A tryptophan, with its broad indole ring, marked the largely helical site on the target, a CesD/SycD/LcrH family type III secretion system chaperone from Verrucomicrobia bacterium RIFCSPHIGHO2_12_FULL_41_10. Every structure and outcome here was computed, and no statement about binding has been tested by experiment.

Target sequence: MTTQTLTQKPASNRLSTQDDKRLLSSKIKKGMPLYRYKGLKESSMEDIYSCAYNLYTSKKYEQALNLFRGMAVYNHIDKRVWMGIGACNQILQQYNKAIAAYFYATLLDADDPLPLFYSVECHLALKNYPQALAALEVIKHILEEKPECKVSRERAEEMRGMIEQGMQENHKK

Starting design, a 65-residue minibinder: MEKKEEKEEEKMEIFFDLIRLLLSAFEKVLKDYYKGDGPDEFDRILLIFMIIKFYRLFFKFFRRR

Structure prediction before any mutation:
Amino acid sequence: MTTQTLTQKPASNRLSTQDDKRLLSSKIKKGMPLYRYKGLKESSMEDIYSCAYNLYTSKKYEQALNLFRGMAVYNHIDKRVWMGIGACNQILQQYNKAIAAYFYATLLDADDPLPLFYSVECHLALKNYPQALAALEVIKHILEEKPECKVSRERAEEMRGMIEQGMQENHKK
Amino acid sequence: MEKKEEKEEEKMEIFFDLIRLLLSAFEKVLKDYYKGDGPDEFDRILLIFMIIKFYRLFFKFFRRR
Repeated sequence: MTTQTLTQKPASNRLSTQDDKRLLSSKIKKGMPLYRYKGLKESSMEDIYSCAYNLYTSKKYEQALNLFRGMAVYNHIDKRVWMGIGACNQILQQYNKAIAAYFYATLLDADDPLPLFYSVECHLALKNYPQALAALEVIKHILEEKPECKVSRERAEEMRGMIEQGMQENHKK
Repeated sequence: MEKKEEKEEEKMEIFFDLIRLLLSAFEKVLKDYYKGDGPDEFDRILLIFMIIKFYRLFFKFFRRR
């Protein structure tokens, strides 16, 4: 599974210099308390998102996760942040935490099937077949309303087969 | 008329699937919280926001009736 497809690219409208991004990343890496982020402006939140995204693409998943979690406390309505939390936790094999983050991302934008799509992968990793099936049924409904959405239909069918096989094995025993 | 009833039944099925997923997500967060190497402030905030956002989604589905 490629990790870079789970997180949206940051907005390109940043005004800050490279030094500003480096300063913000350095302060967060030193474990600054989250309450200090409560004073940050929205433009600073975009810079922090860019730093978290860069950490993620550099495969520094624990550091990226810490930044995304800090951003979520300050700006909980940003779906990109929750997708980042989900992706980091999924890669770190913290599937239950990834599922929670992906579900919250779905609640923020119910017309986007992508967070639930990644949650199916997490449910399958935990062998939670009823929940995986429920997520696929919700995805199917969304795609019926918005067929232009970018999810791999081939992967979805593969996962449906895995769910059906897993449920059959459970019924035998 | 019949098509309208089938559409409402599909909406209810999707909503119950969403409820199942919500309860599963809550259970996982709550278990980590009570396993407790210390309560995570983030998990508590997440639970509160999930309830608030799900209530809005519930209202959206049932208000359309």

The binder met the site with two helices and the loop between them. Each mutant was built on, and compared with, the current lead, initially the starting design. Mutations always refer to the binder, and the residues they contact belong to the target.

The first mutant, F49R, replaced a helix 2 phenylalanine that rested against target H76 and Y104. It was inferior by the score. The complex could not be placed reliably, perhaps because a charged guanidinium suited this ring-lined spot poorly.

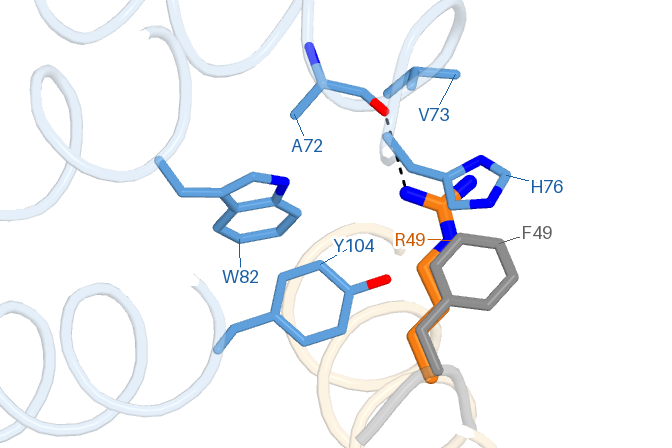
F49R near target H76, W82 and Y104, with the old side chain gray, the new one orange and target residues blue. In every panel, a dashed line is a polar contact in that particular model; the text counts only contacts that most of the models share.

F42N and F49M came together, removing one ring from target R69, A72, W82 and I85 and another from H76 and Y104. The modelled interface deteriorated, and the binding mode became uncertain. A small polar asparagine would cover less hydrophobic surface, but methionine may have shared the blame.

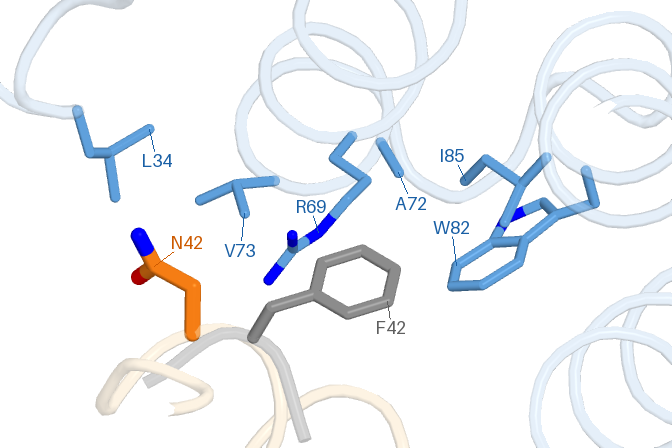
F42N with target R69, A72, W82 and I85.

A25L enlarged a helix 1 alanine that touched target F103. This mutant was superior by the score and became the current lead. Leucine reached I99 and A100 as well, probably filling space that a methyl group had left empty. Elsewhere, binder L18 gained F103, F42 gained V73, and S24 formed a hydrogen bond to Q131.

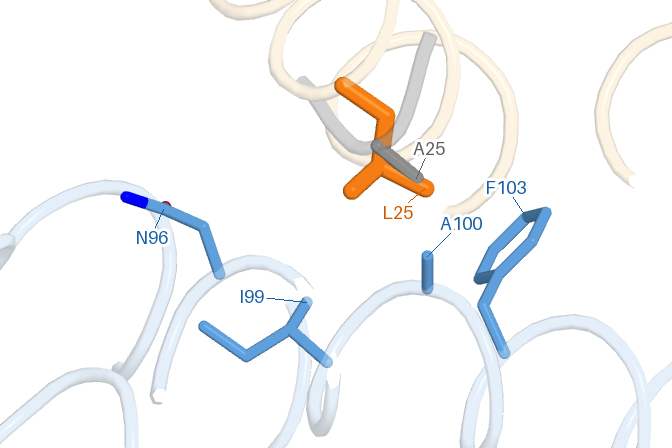
A25L with target I99, A100 and F103.

L18M altered a leucine lying against target F103 and V138, while D43S removed an aspartate paired with K97. The modelled interface deteriorated sharply. No dependable arrangement emerged, and either the lost salt bridge or the more flexible methionine could have been responsible.

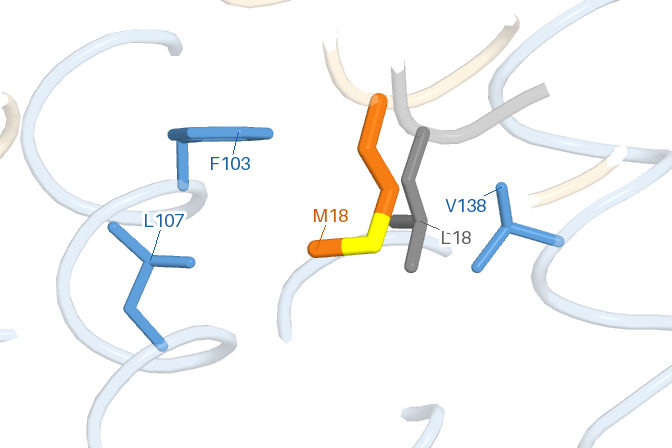
L18M with target F103, L107 and V138.

D37K reversed a loop charge that had no persistent partner, and F49R again replaced the ring beside target H76 and Y104. The pair was far inferior by the score, with no trustworthy docking. Arginine had already fared badly alone, though the share due to lysine remained unknown.

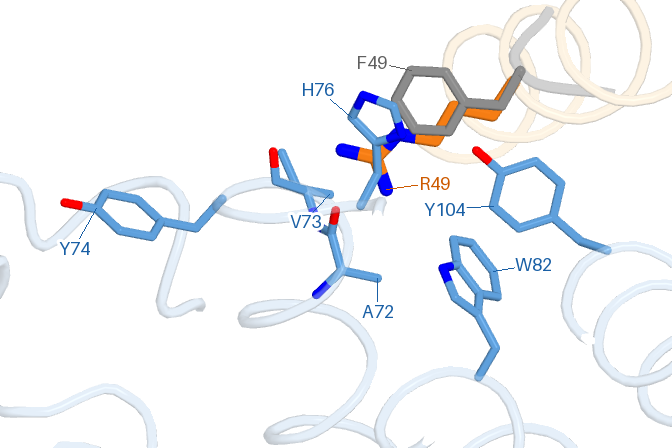
F49R, overlaid on the earlier design's pose, with target H76, W82 and Y104.

D40S removed the loop's salt bridge to target R69, and M50L changed a methionine touching A100, F103 and Y104. A large deterioration of the modelled interface followed, leaving the binder's position unresolved. Serine could not replace the charge, and branched leucine may have fitted less well, but the two effects were not separated.

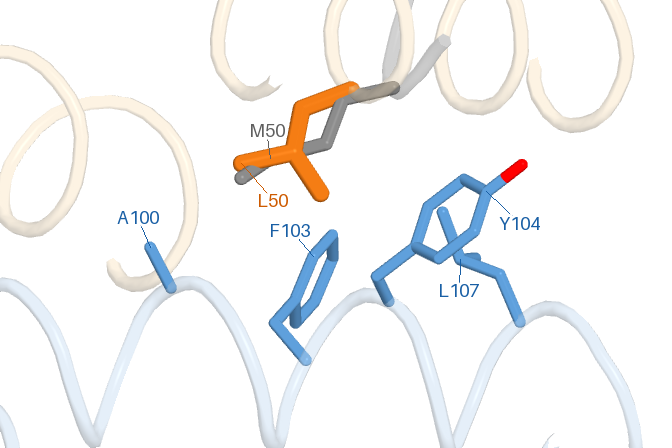
M50L with target A100, F103 and Y104.

V29Y changed a helix 1 valine without lasting target contact, and F49L changed the phenylalanine at H76 and Y104. The modelled interface improved, and both mutations entered the current lead. Leucine kept those partners, Y29 still had none, and binder L57 regained L107. A compact hydrophobe evidently sufficed at 49, although the gain could not be assigned to either mutation.

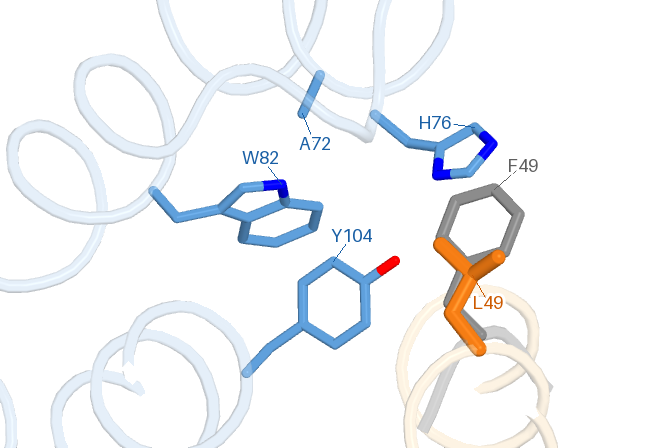
F49L with target H76, W82 and Y104.

E10M removed a glutamate close to the like charge of target E144, and L22I reshaped a leucine on F103. By the score, the mutant was far inferior. Its placement was unreliable, so any relief of repulsion went unseen. Isoleucine, which branches close to the backbone, might have disturbed helix packing.

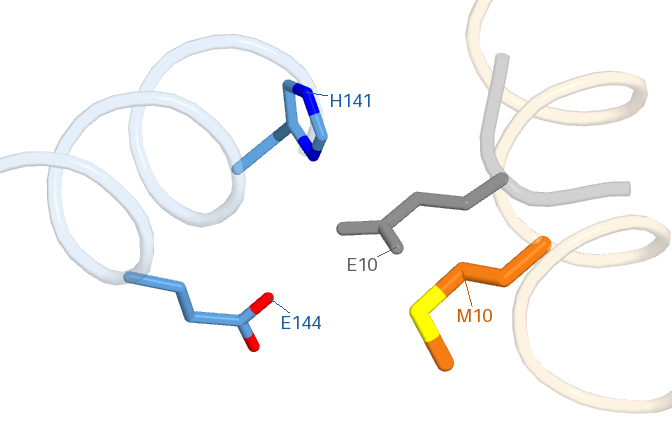
E10M with target H141 and E144.

L22A shortened that same leucine on target F103. The modelled interface deteriorated greatly. Alanine still touched F103, but binder F54 and L57 both lost L107, suggesting that L22 helped support helix 2 in this design.

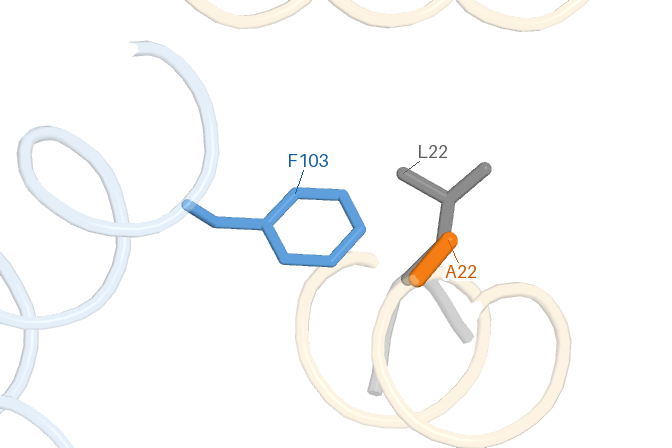
L22A with target F103.

K28R exchanged a lysine next to target N96, and L49E put an acid in place of the leucine at H76 and Y104. This mutant proved far inferior by the score and gave no credible complex. Burying a carboxylate among rings seemed the likelier cost, though arginine was not tried alone at 28.

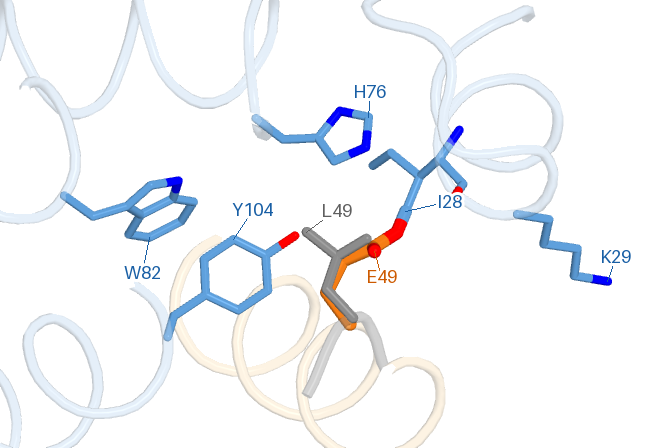
L49E with target H76, W82 and Y104.

L46N replaced a helix 2 leucine nestled among target W82, A100 and Y104. The modelled interface deteriorated severely, and the binder had no well-defined seat. The amide probably lost hydrophobic contact while finding nothing to satisfy its hydrogen-bonding groups.

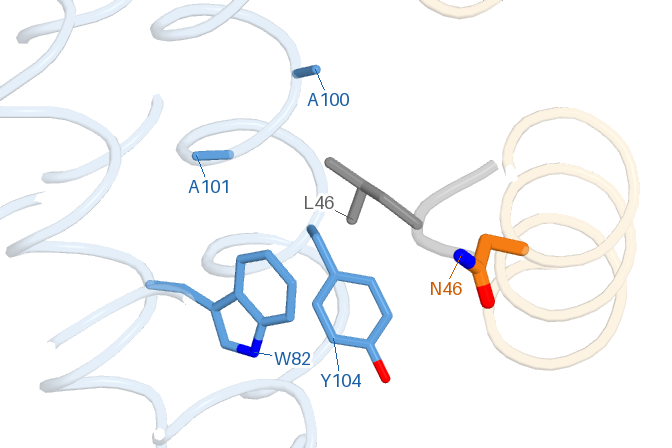
L46N, overlaid on the earlier design's pose, with target W82, A100 and Y104.

R20A trimmed a helix 1 arginine that only grazed target A134. The result was inferior by the score. Alanine made no lasting contact, but losing so marginal a touch hardly explained the decline.

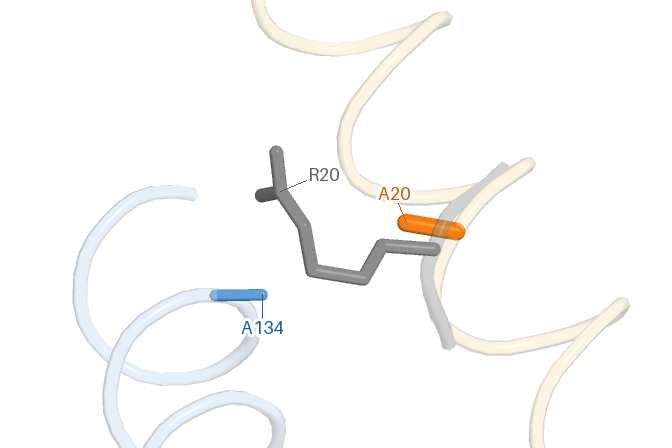
R20A with target A134.

D17I replaced an aspartate against target A134, and I45F enlarged an isoleucine that by then had no stable partner. The modelled interface improved, and the current lead took up both. I17 spanned A134, E137 and V138, while F45 covered A72, V73 and W82. Binder L49 also gained W82, though L21 lost A135. Added hydrophobic coverage on both helices plausibly helped, as might removing an acid near E137, but neither mutation was isolated.

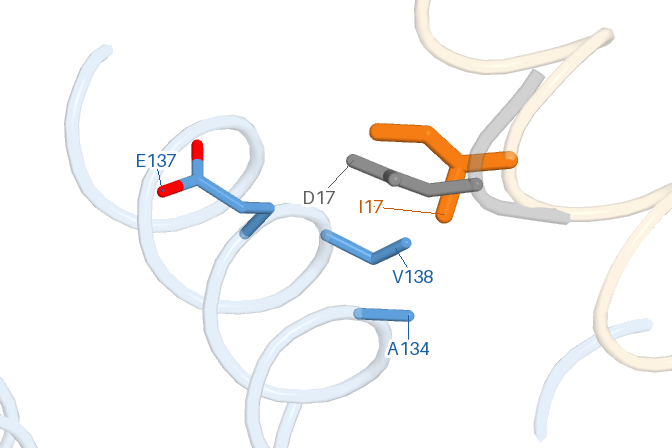
D17I with target A134, E137 and V138.

I17K and F45M revisited those residues, the first lying on target A134, E137 and V138 and the second on A72, V73 and W82. The mutant was about level by the score and was not kept. Lysine left A134 but formed a salt bridge with E137, and methionine retained only V73. Binder E10 gained a hydrogen bond to H141, L21 regained A135 and F42 regained V73, so new interactions may have offset the lost ring.

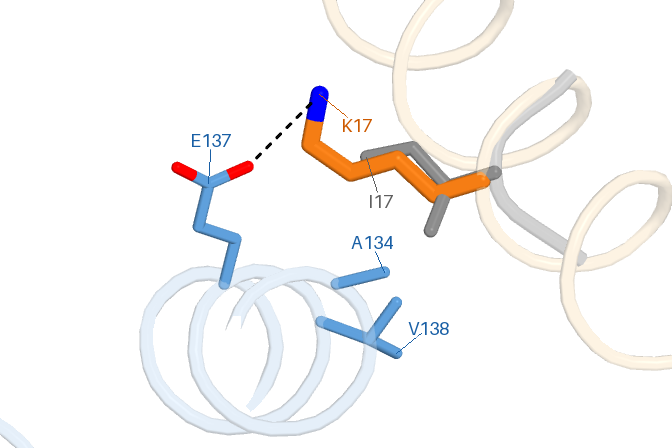
I17K with target A134, E137 and V138.

D32H changed a helix 1 aspartate with no consistent target contact. The modelled interface deteriorated. Histidine brushed N96 and binder L21 recovered A135, so the contacts offered no clear explanation.

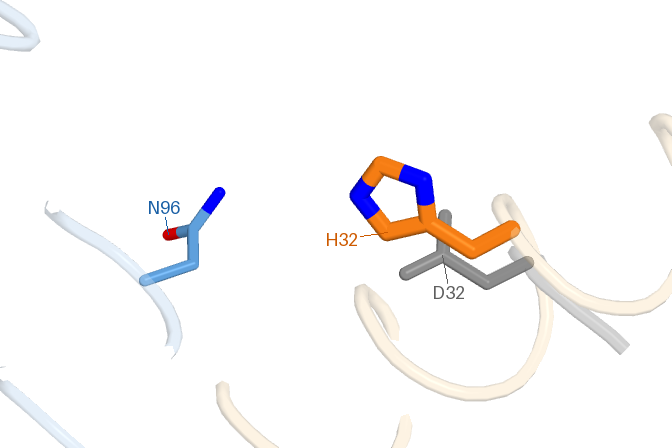
D32H with target N96.

L49Y put a ring in place of the leucine touching target H76, W82 and Y104. It was inferior by the score. Tyrosine held H76 and Y104 but lost W82, possibly because its longer, hydroxyl-tipped side chain fitted less snugly.

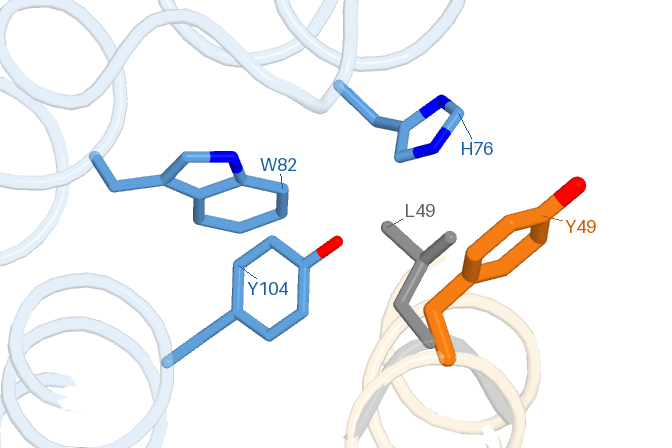
L49Y with target H76, W82 and Y104.

L22A, at target F103, was combined with L46M, at W82, A100 and Y104. The modelled interface deteriorated. A22 kept F103, while M46 traded Y104 for A101. Binder F45 lost W82 and M50 lost Y104, hinting at a shift in helix 2 that either mutation could have caused.

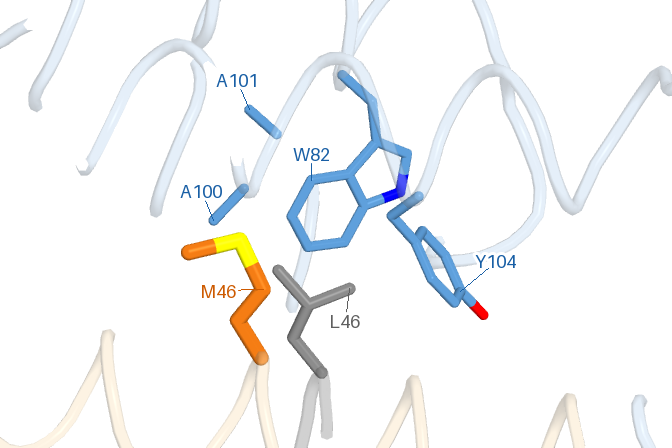
L46M with target W82, A100, A101 and Y104.

M12I changed a helix 1 methionine lacking regular target contact, and L22A again shortened the leucine on F103. The modelled interface was essentially unchanged, and the current lead stayed. I12 remained unengaged, A22 kept F103, and binder L21 regained A135. The earlier cost of L22A thus appeared to depend on context, with either M12I or the mutations adopted since compensating.

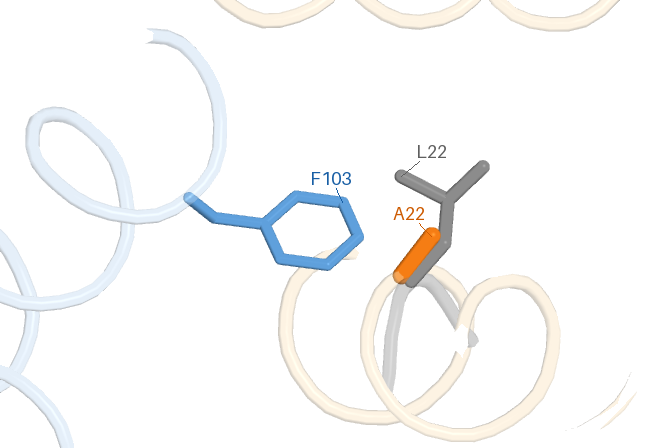
L22A with target F103.

The best design overall carried D17I, A25L, V29Y, I45F and F49L. It was far superior to the start by the score, and its interface was predicted with confidence.

Final design: MEKKEEKEEEKMEIFFILIRLLLSLFEKYLKDYYKGDGPDEFDRFLLILMIIKFYRLFFKFFRRR

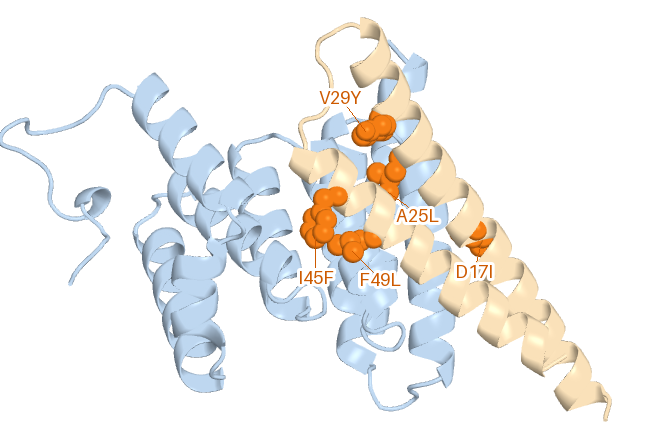
The whole final complex, with the target pale blue, the binder pale orange and side chains that differ from the start as orange spheres.

The predictions favored broad hydrophobic coverage from both helices. On helix 1, binder L18, L21, L22 and L25 surrounded target F103, and leucine in place of alanine at 25 was the one gain traced to a single mutation. Position 17 accepted isoleucine or, alongside F45M, a lysine paired with E137. On helix 2, the favored set was phenylalanine at 42 and 45 and leucine at 46 and 49 around target W82, with M50 and K53 at Y104 and F54 and L57 at L107. The salt bridges from binder D40 to R69 and D43 to K97 seemed worth keeping, although each was removed only alongside another mutation.

The predictions disfavored asparagine at 46 and arginine or tyrosine at 49, and, less cleanly, glutamate at 49 and asparagine at 42. Shortening L22 was risky, and even the peripheral R20 and D32 were better left as they were.